# Side-chain preferences at the interface of a minibinder and a helix-turn-helix protein

An arginine on one of the target's strands stood out in the modelled site, since it offered the binder a charge to pair with, a hydrogen-bonding partner and a long side chain to rest against. The target was a DNA-binding helix-turn-helix protein, or possibly one domain of it, and its partner was a minibinder of 64 residues.

Target sequence: MIRILLSTRLGEQRWTQADLARATGIRPNTIGELYHEFAERVSLEHLDLICEALGCELDEIIIRIPNSVPKIENTRAGNKVHK

Starting binder sequence: MSEEDIEEIRSLVKEYSEEGDGFEEDIFFDDNGELWIDFTANGEFSERRFIKLLKELRKIIRRQ

A model of the two together, with the target as the first chain:
């Protein structure tokens, strides 16, 4: 599972969501969904803009969280894969 | 993004996935040709290789 640590990075910079929206040009609603981790995905273009605005690297904002149980299955069979 | 860029991206994701990582489940194109990272996929992959792949993909999209 992947997390975006946007709330943490914004807190470190002492930026508001509005500050990030202005710096990136990304819609405030999109920023809010990433900040609260309601978003199920992020575009790579948006991720690039966010990293540029915050002065952070990809590995500082996107992390992999290990599955709570090693998956035994699967997920390759097009079920949880993509839309 | 050009068809050539799309194919380059698909080739990179495939190349990384052939080393045993499930990146093809986590990275996809939408109907508008935009590239997305899916947070909900359950692929097993090295975080280091995931970040390396994203850095390579970032270079491709920045060329435009």
């Amino acid at each position: 599972m992947i997390r975006i640590l946007l709330s943490t990075r914004l807190g470190e910079q002492r930026w508001t969501q509005a500050d990030l929206a202005r710096a990136t040009g990304i819609r405030p609603n999109t920023i809010g969904e990433l900040y609260h981790e309601f978003a199920e995905r992020v575009s790579l273009e948006h991720l690039d803009l966010i990293c540029e605005a915050l002065g952070c690297e990809l590995d500082e904002i996107i992390i992999r969280i290990p599955n709570s149980v090693p998956k035994i299955e699967n997920t390759r069979a097009g079920n949880k894969v993509h839309k | 993004m050009s068809e050539e860029d799309i194919e380059e991206i698909r080739s990179l994701v495939k190349e990384y996935s052939e080393e045993g990582d499930g990146f093809e489940e986590d990275i996809f194109f939408d109907d508008n040709g935009e590239l997305w990272i899916d947070f909900t996929a359950n692929g097993e992959f090295s975080e280091r290789r995931f970040i390396k792949l994203l850095k390579e993909l970032r270079k491709i999209i920045r060329r435009q």

All structures, and the consequences of every mutation, were computed rather than measured. Each design carried one mutation and was compared with its parent, the best design up to that point.

In the starting model, the binder's second strand paired with the backbone of target V42 and L44. The following loop reached target I2, E40 and the arginine, R64. The binder's second helix covered target L44, L58 and I62 and formed salt bridges with target D48 and E52.

## The peripheral loop and the second helix

According to the model, E25Y likely diminished binding by a large margin. Binder E25 lay in a loop and only grazed target H82, yet with tyrosine there the binder could not be placed reliably on the target. So slight a contact did not explain the loss, although the glutamate's charge may have suited a neighbourhood that included target R76. The parent was retained.

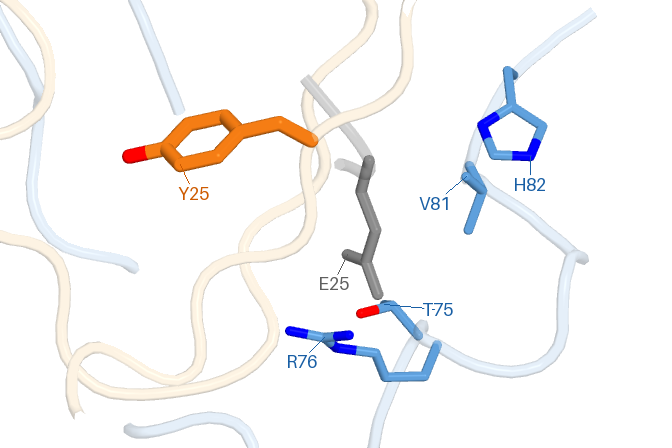
E25Y overlaid on the parent's pose near target T75, R76, V81 and H82, with the old side chain gray, the new one orange and target residues blue. These views use one predicted model apiece and draw its polar contacts as dashes; the text goes by what most predictions agree on, which may be fewer bonds.

The design carrying L54Q entered the series as a steep regression in predicted binding and was set aside. Binder L54, in the second helix, had lightly touched target L44, L58 and I62, whereas the glutamine design gave no trustworthy arrangement of the complex. A polar amide among these aliphatic side chains would probably lack hydrogen-bonding partners, and it may also have unsettled the binder's own core.

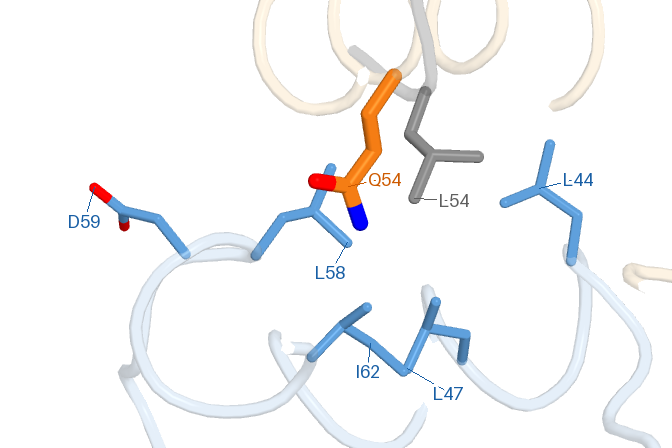
L54Q overlaid on the parent's pose, with target L44, L47, L58, D59 and I62.

For K55Q, one position further along, predicted binding moved in neither direction, and the parent stood. Lysine and glutamine both lay against target L58. That contact plausibly relied on the methylene groups the two residues share, with little need for a positive charge.

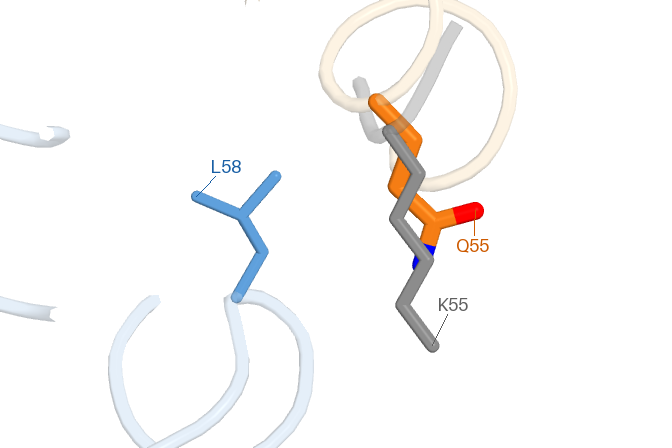
K55Q beside target L58.

The computed verdict on E25V, back in the loop, was that binding worsened greatly. The glancing contact with target H82 again gave way to a complex too uncertain to interpret, and glutamate was kept. Since a large aromatic residue and a small branched one fared alike, loss of the carboxylate seemed a likelier cause than bulk, though the contacts could not establish this.

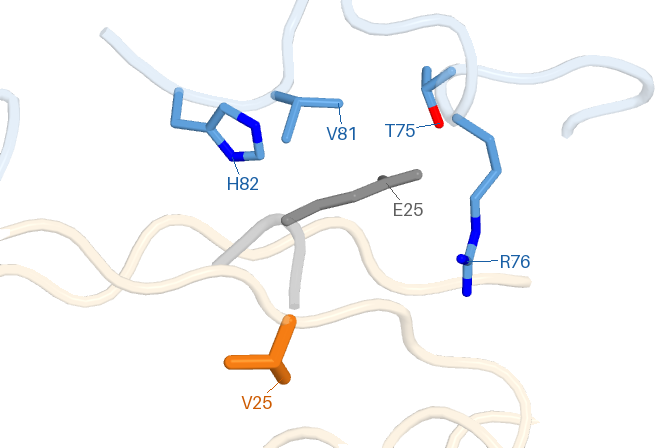
E25V overlaid on the parent's pose near target T75, R76, V81 and H82.

## The paired strand

Once W36F was introduced, the binder was predicted to be neither tighter nor weaker, and the mutation was not adopted. Phenylalanine covered target R41, V42 and S43 as tryptophan had, while neighbouring binder I37 gained a contact with target I62. A single aromatic ring apparently sufficed at this strand position.

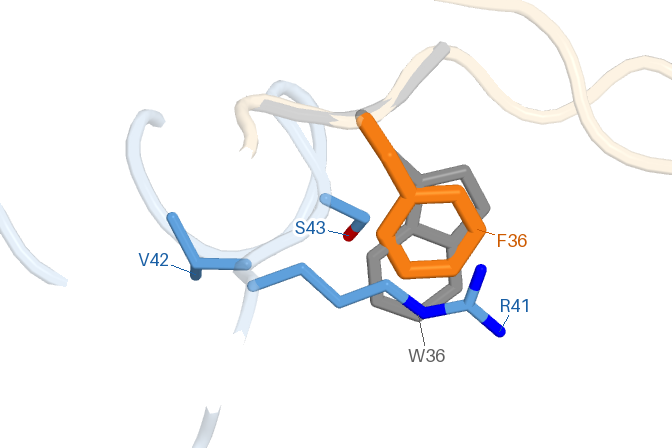
W36F against target R41, V42 and S43.

The model indicated that L35A likely weakened binding, so leucine stayed. Alanine preserved both the backbone hydrogen bond and the packing with target L44, but contacts shifted elsewhere. Binder I37 gained target I2 and L44, binder R58 replaced K55 against target L58, and binder E47 lost target I63. A methyl group buries less surface than a leucine side chain, and the rearrangement presumably failed to compensate.

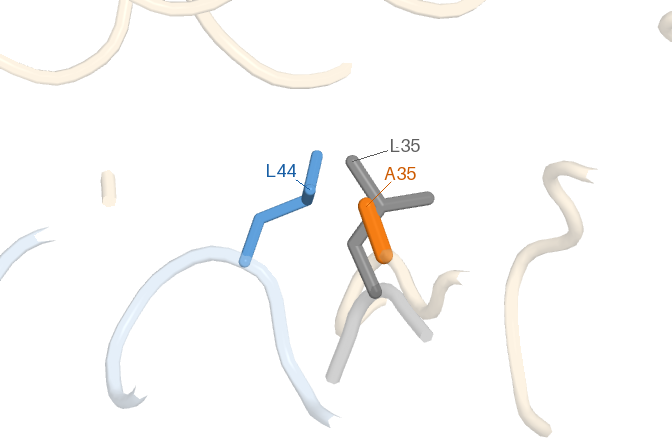
L35A next to target L44.

## The loops flanking the strands

Set against the parent, G43V registered no appreciable change in predicted binding and was not carried forward. The backbone of binder G43, in the loop after the second strand, had formed a hydrogen bond with target R64. Valine made no persistent contact, while binder R58 gained one with target L58. The glycine's bond therefore appeared dispensable.

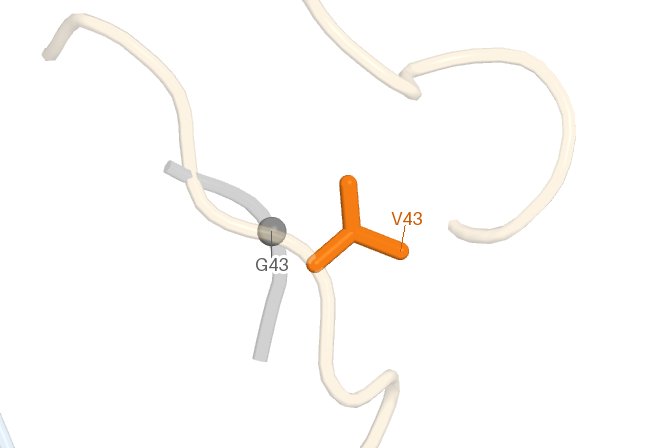
G43V, with no target residue near enough to be drawn.

With F39L, the direction of predicted binding was upward, and this design became the parent. Binder F39 had contacted target I2, I4, L34, A39, E40, R41 and V42. Leucine gave up target L34 and A39 but held the rest, including the backbone hydrogen bonds with target I2 and E40.

Elsewhere, binder A41 and E47 gained hydrogen bonds to the backbones of target M1 and R64, respectively. Binder K55 exchanged its contact with target L58 for a salt bridge to target D59, and binder F50 lost target I62. The smaller, more flexible leucine may have let the loop settle more favourably against the target's strands.

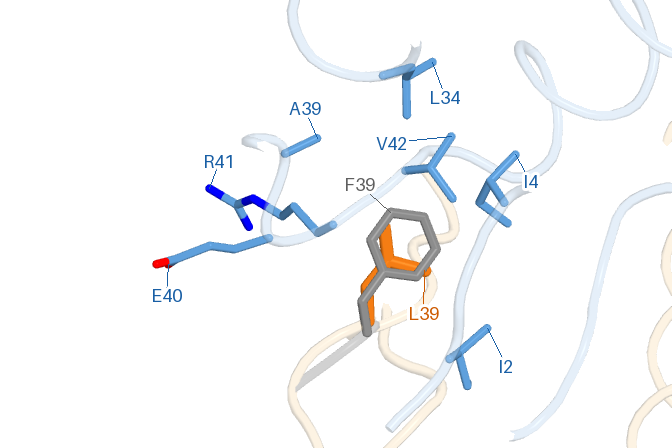
F39L among target I2, I4, L34, A39, E40, R41 and V42.

For D26L, the modelled verdict was improved binding, and the mutation joined F39L in the parent. Binder D26 had touched target I2 in the starting model but no longer did so consistently after F39L. Leucine brushed that isoleucine, and binder F50 regained target I62. A nonpolar residue probably suited the edge of this hydrophobic patch better than a carboxylate, which is costly to shield from water.

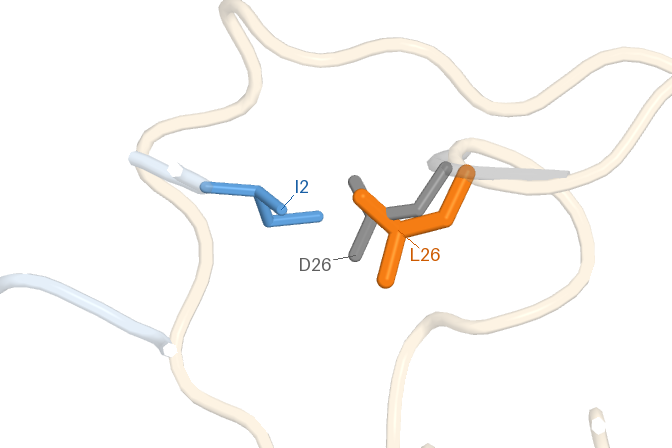
D26L near target I2.

When G43V was introduced into this new parent, the binder became much tighter in the prediction, and the mutation was kept. Glycine had by then only skimmed target R64, whereas the valine's backbone formed a hydrogen bond with target N67. Binder I51 gained target L58. Binder A41 lost its bond with target M1, and binder R58 lost its salt bridge to target D48 and its contact with target L58.

These exchanges did not readily account for so large a gain. Valine restricts the backbone far more than glycine and may have favoured a loop shape that was useful only after F39L, D26L or both, which would fit its earlier neutrality.

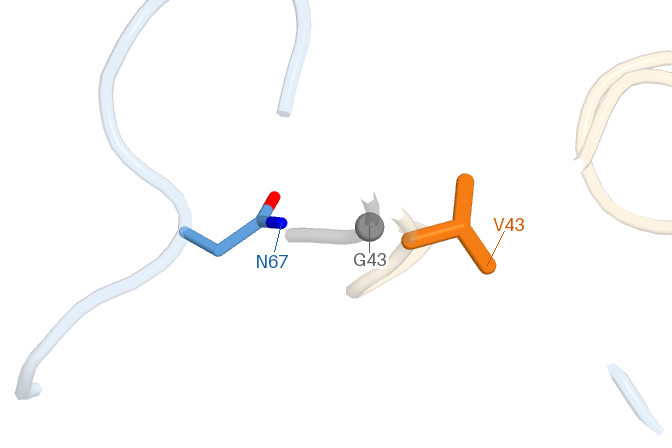
G43V near target N67, with the earlier binder overlaid on the new pose.

Judging by the model, A41S likely had no effect on binding, and the parent was unchanged. Alanine and serine both made only marginal contact with target M1 and N67, so the hydroxyl seemed to add little. A backbone hydrogen bond to target N67 passed from binder V43 to N42, while binder L39 gained target A39 and lost its backbone bond with target I2.

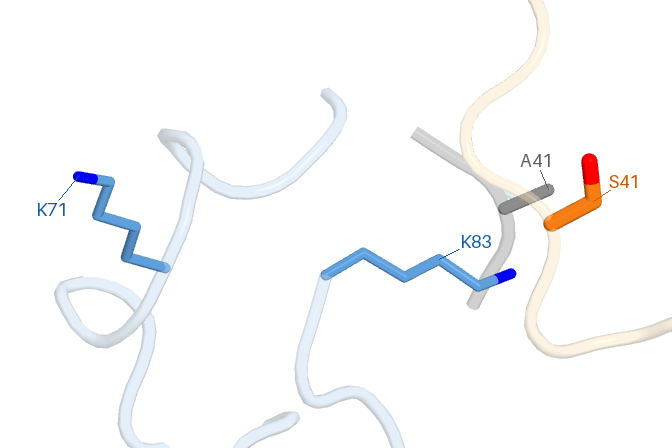
A41S with target K71 and K83.

The N42H design came out level with the parent in predicted binding and was not retained. Histidine kept the asparagine's contact with target N67 and also reached target M1. Binder L39 touched target A39 and traded its backbone bond with target I2 for one to target K71, while binder R62 gained a salt bridge to target E52. The added contacts brought no evident advantage.

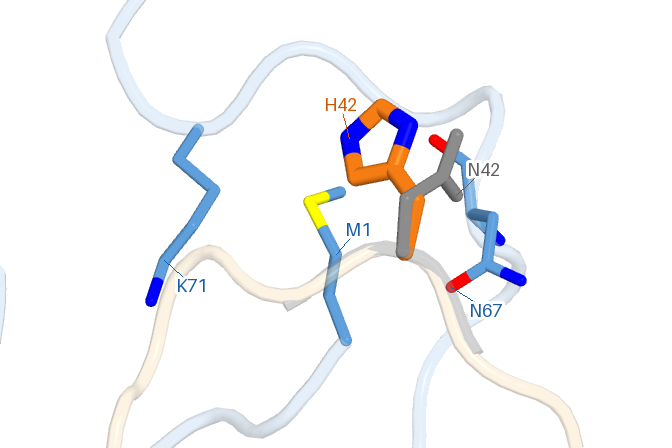
N42H among target M1, N67 and K71.

## The strand and the rim of the interface

For E34N, predicted binding trended neither upward nor downward, so glutamate remained. Binder E34, in the second strand, had rested on target S43 close to the like charge of target E45, and asparagine engaged neither. Relief of repulsion may have offset the lost packing. Binder L39 again gained target A39 and lost its bond with target I2, and binder F45 reached target M1.

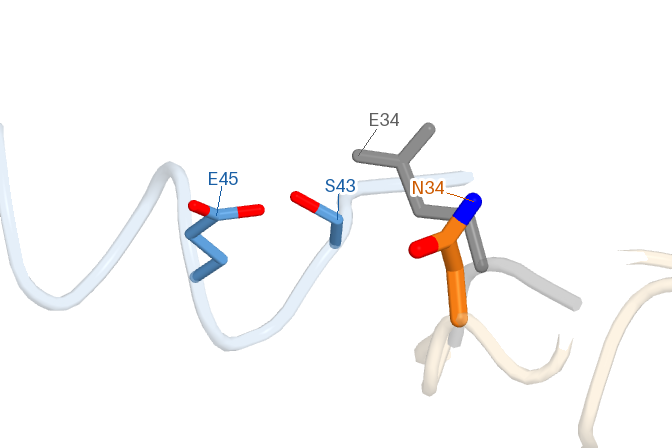
E34N near target S43 and E45.

The verdict on E47L, in the second helix, was that computed binding held steady, leaving the parent in place. Leucine lay against target I63 and R64 as glutamate had, but could not reproduce its hydrogen bond to the arginine's backbone. Binder L39 and F45 changed contacts as in the preceding design, and binder N42 met target S68. Packing seemed to matter more here than charge.

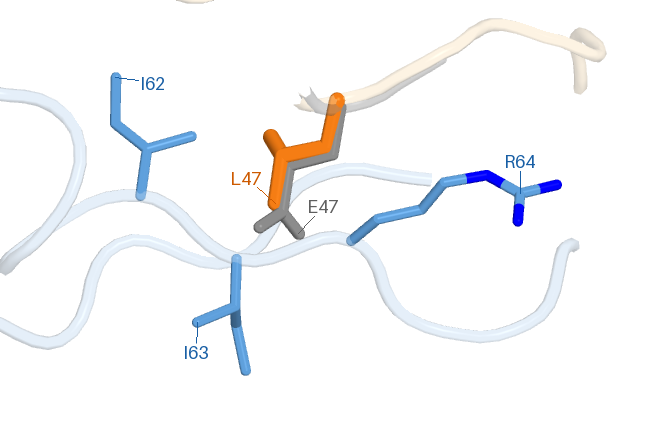
E47L alongside target I62, I63 and R64.

With G33S in place, the binder was expected to hold the target about as tightly as before, and the mutation was dropped. Neither residue at this strand position made lasting contact with the target, which probably explained the tolerance.

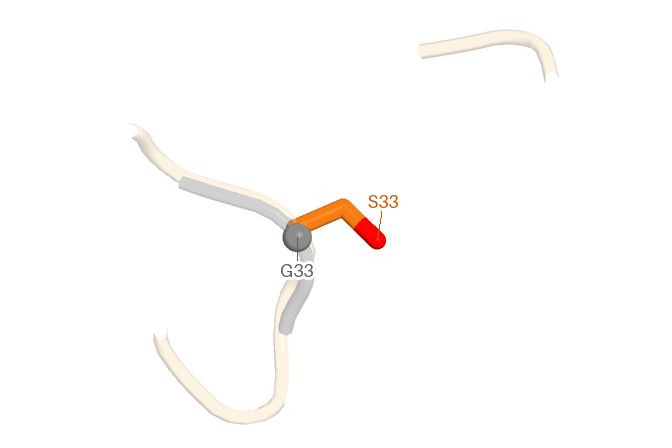
G33S, with no target residue within drawing distance.

The model suggested that W36F, repeated on the current parent, likely left binding unaltered, and tryptophan was kept. Both rings spanned target R41, V42 and S43. The same changes at binder L39 and F45 recurred, and binder R62 paired with target E52. Unlike G43V, this mutation behaved alike in both backgrounds.

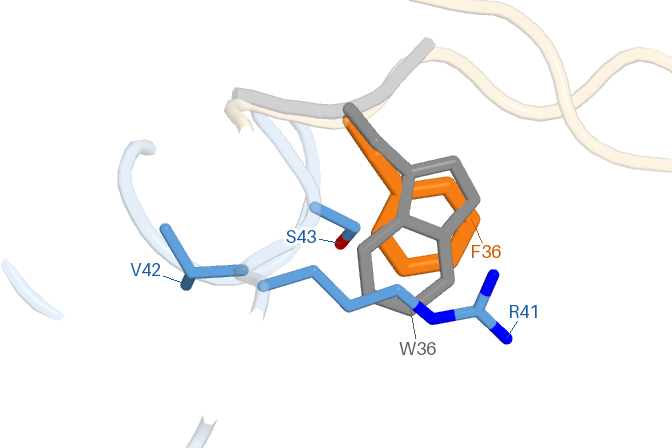
W36F beside target R41, V42 and S43.

The D31S design represented no change from the parent in modelled binding and did not replace it. Binder D31, in a loop, had made a faint contact with target K83 that serine did not sustain. Any attraction between those opposite charges was presumably too weak to matter.

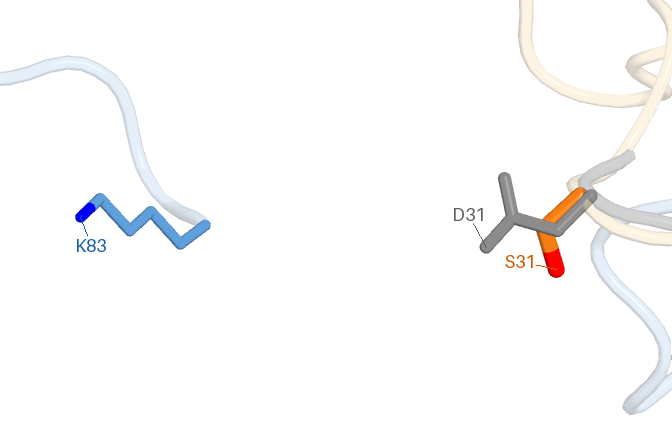
D31S near target K83.

## The interface as a whole

The highest-ranked design combined D26L, F39L and G43V. It was predicted to bind far better than the starting design, and its interface was modelled with confidence.

Final binder sequence: MSEEDIEEIRSLVKEYSEEGDGFEELIFFDDNGELWIDLTANVEFSERRFIKLLKELRKIIRRQ

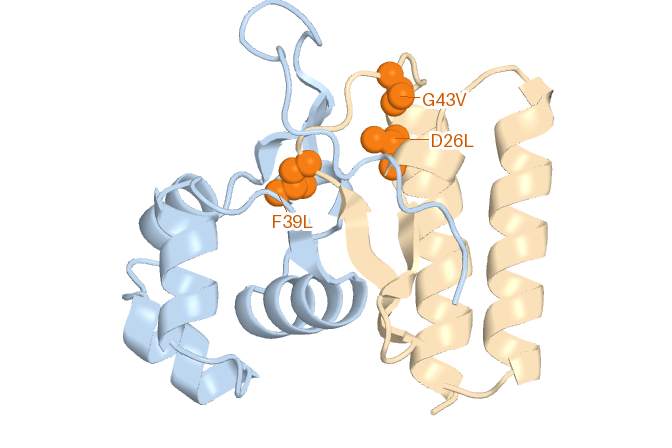
The whole final complex, with the target pale blue, the binder pale orange and the side chains that differ from the start shown as orange spheres.

The predictions favoured a binder that paired with the target's backbone through L35, I37 and L39 and surrounded that pairing with nonpolar side chains. On the binder, leucine was preferred to alanine at position 35, to phenylalanine at 39 and to aspartate at 26, while either aromatic residue tested served at 36. Valine at 43, beside target N67, helped only in the parent carrying both new leucines.

Binder E44, F45 and E47 engaged target R64, with leucine an acceptable substitute at 47. Binder F50, I51 and I61 covered the target's hydrophobic surface, and binder R58 and R62 met target D48. Apart from position 47, these roles rested on modelled contacts alone. Binder positions 31, 33, 34, 41, 42 and 55 tolerated the polar replacements tried, without benefit. The predictions argued against trimming binder L35 and, most strongly, against a polar residue at binder L54 or a hydrophobic replacement for binder E25, even though these last two residues scarcely reached the target.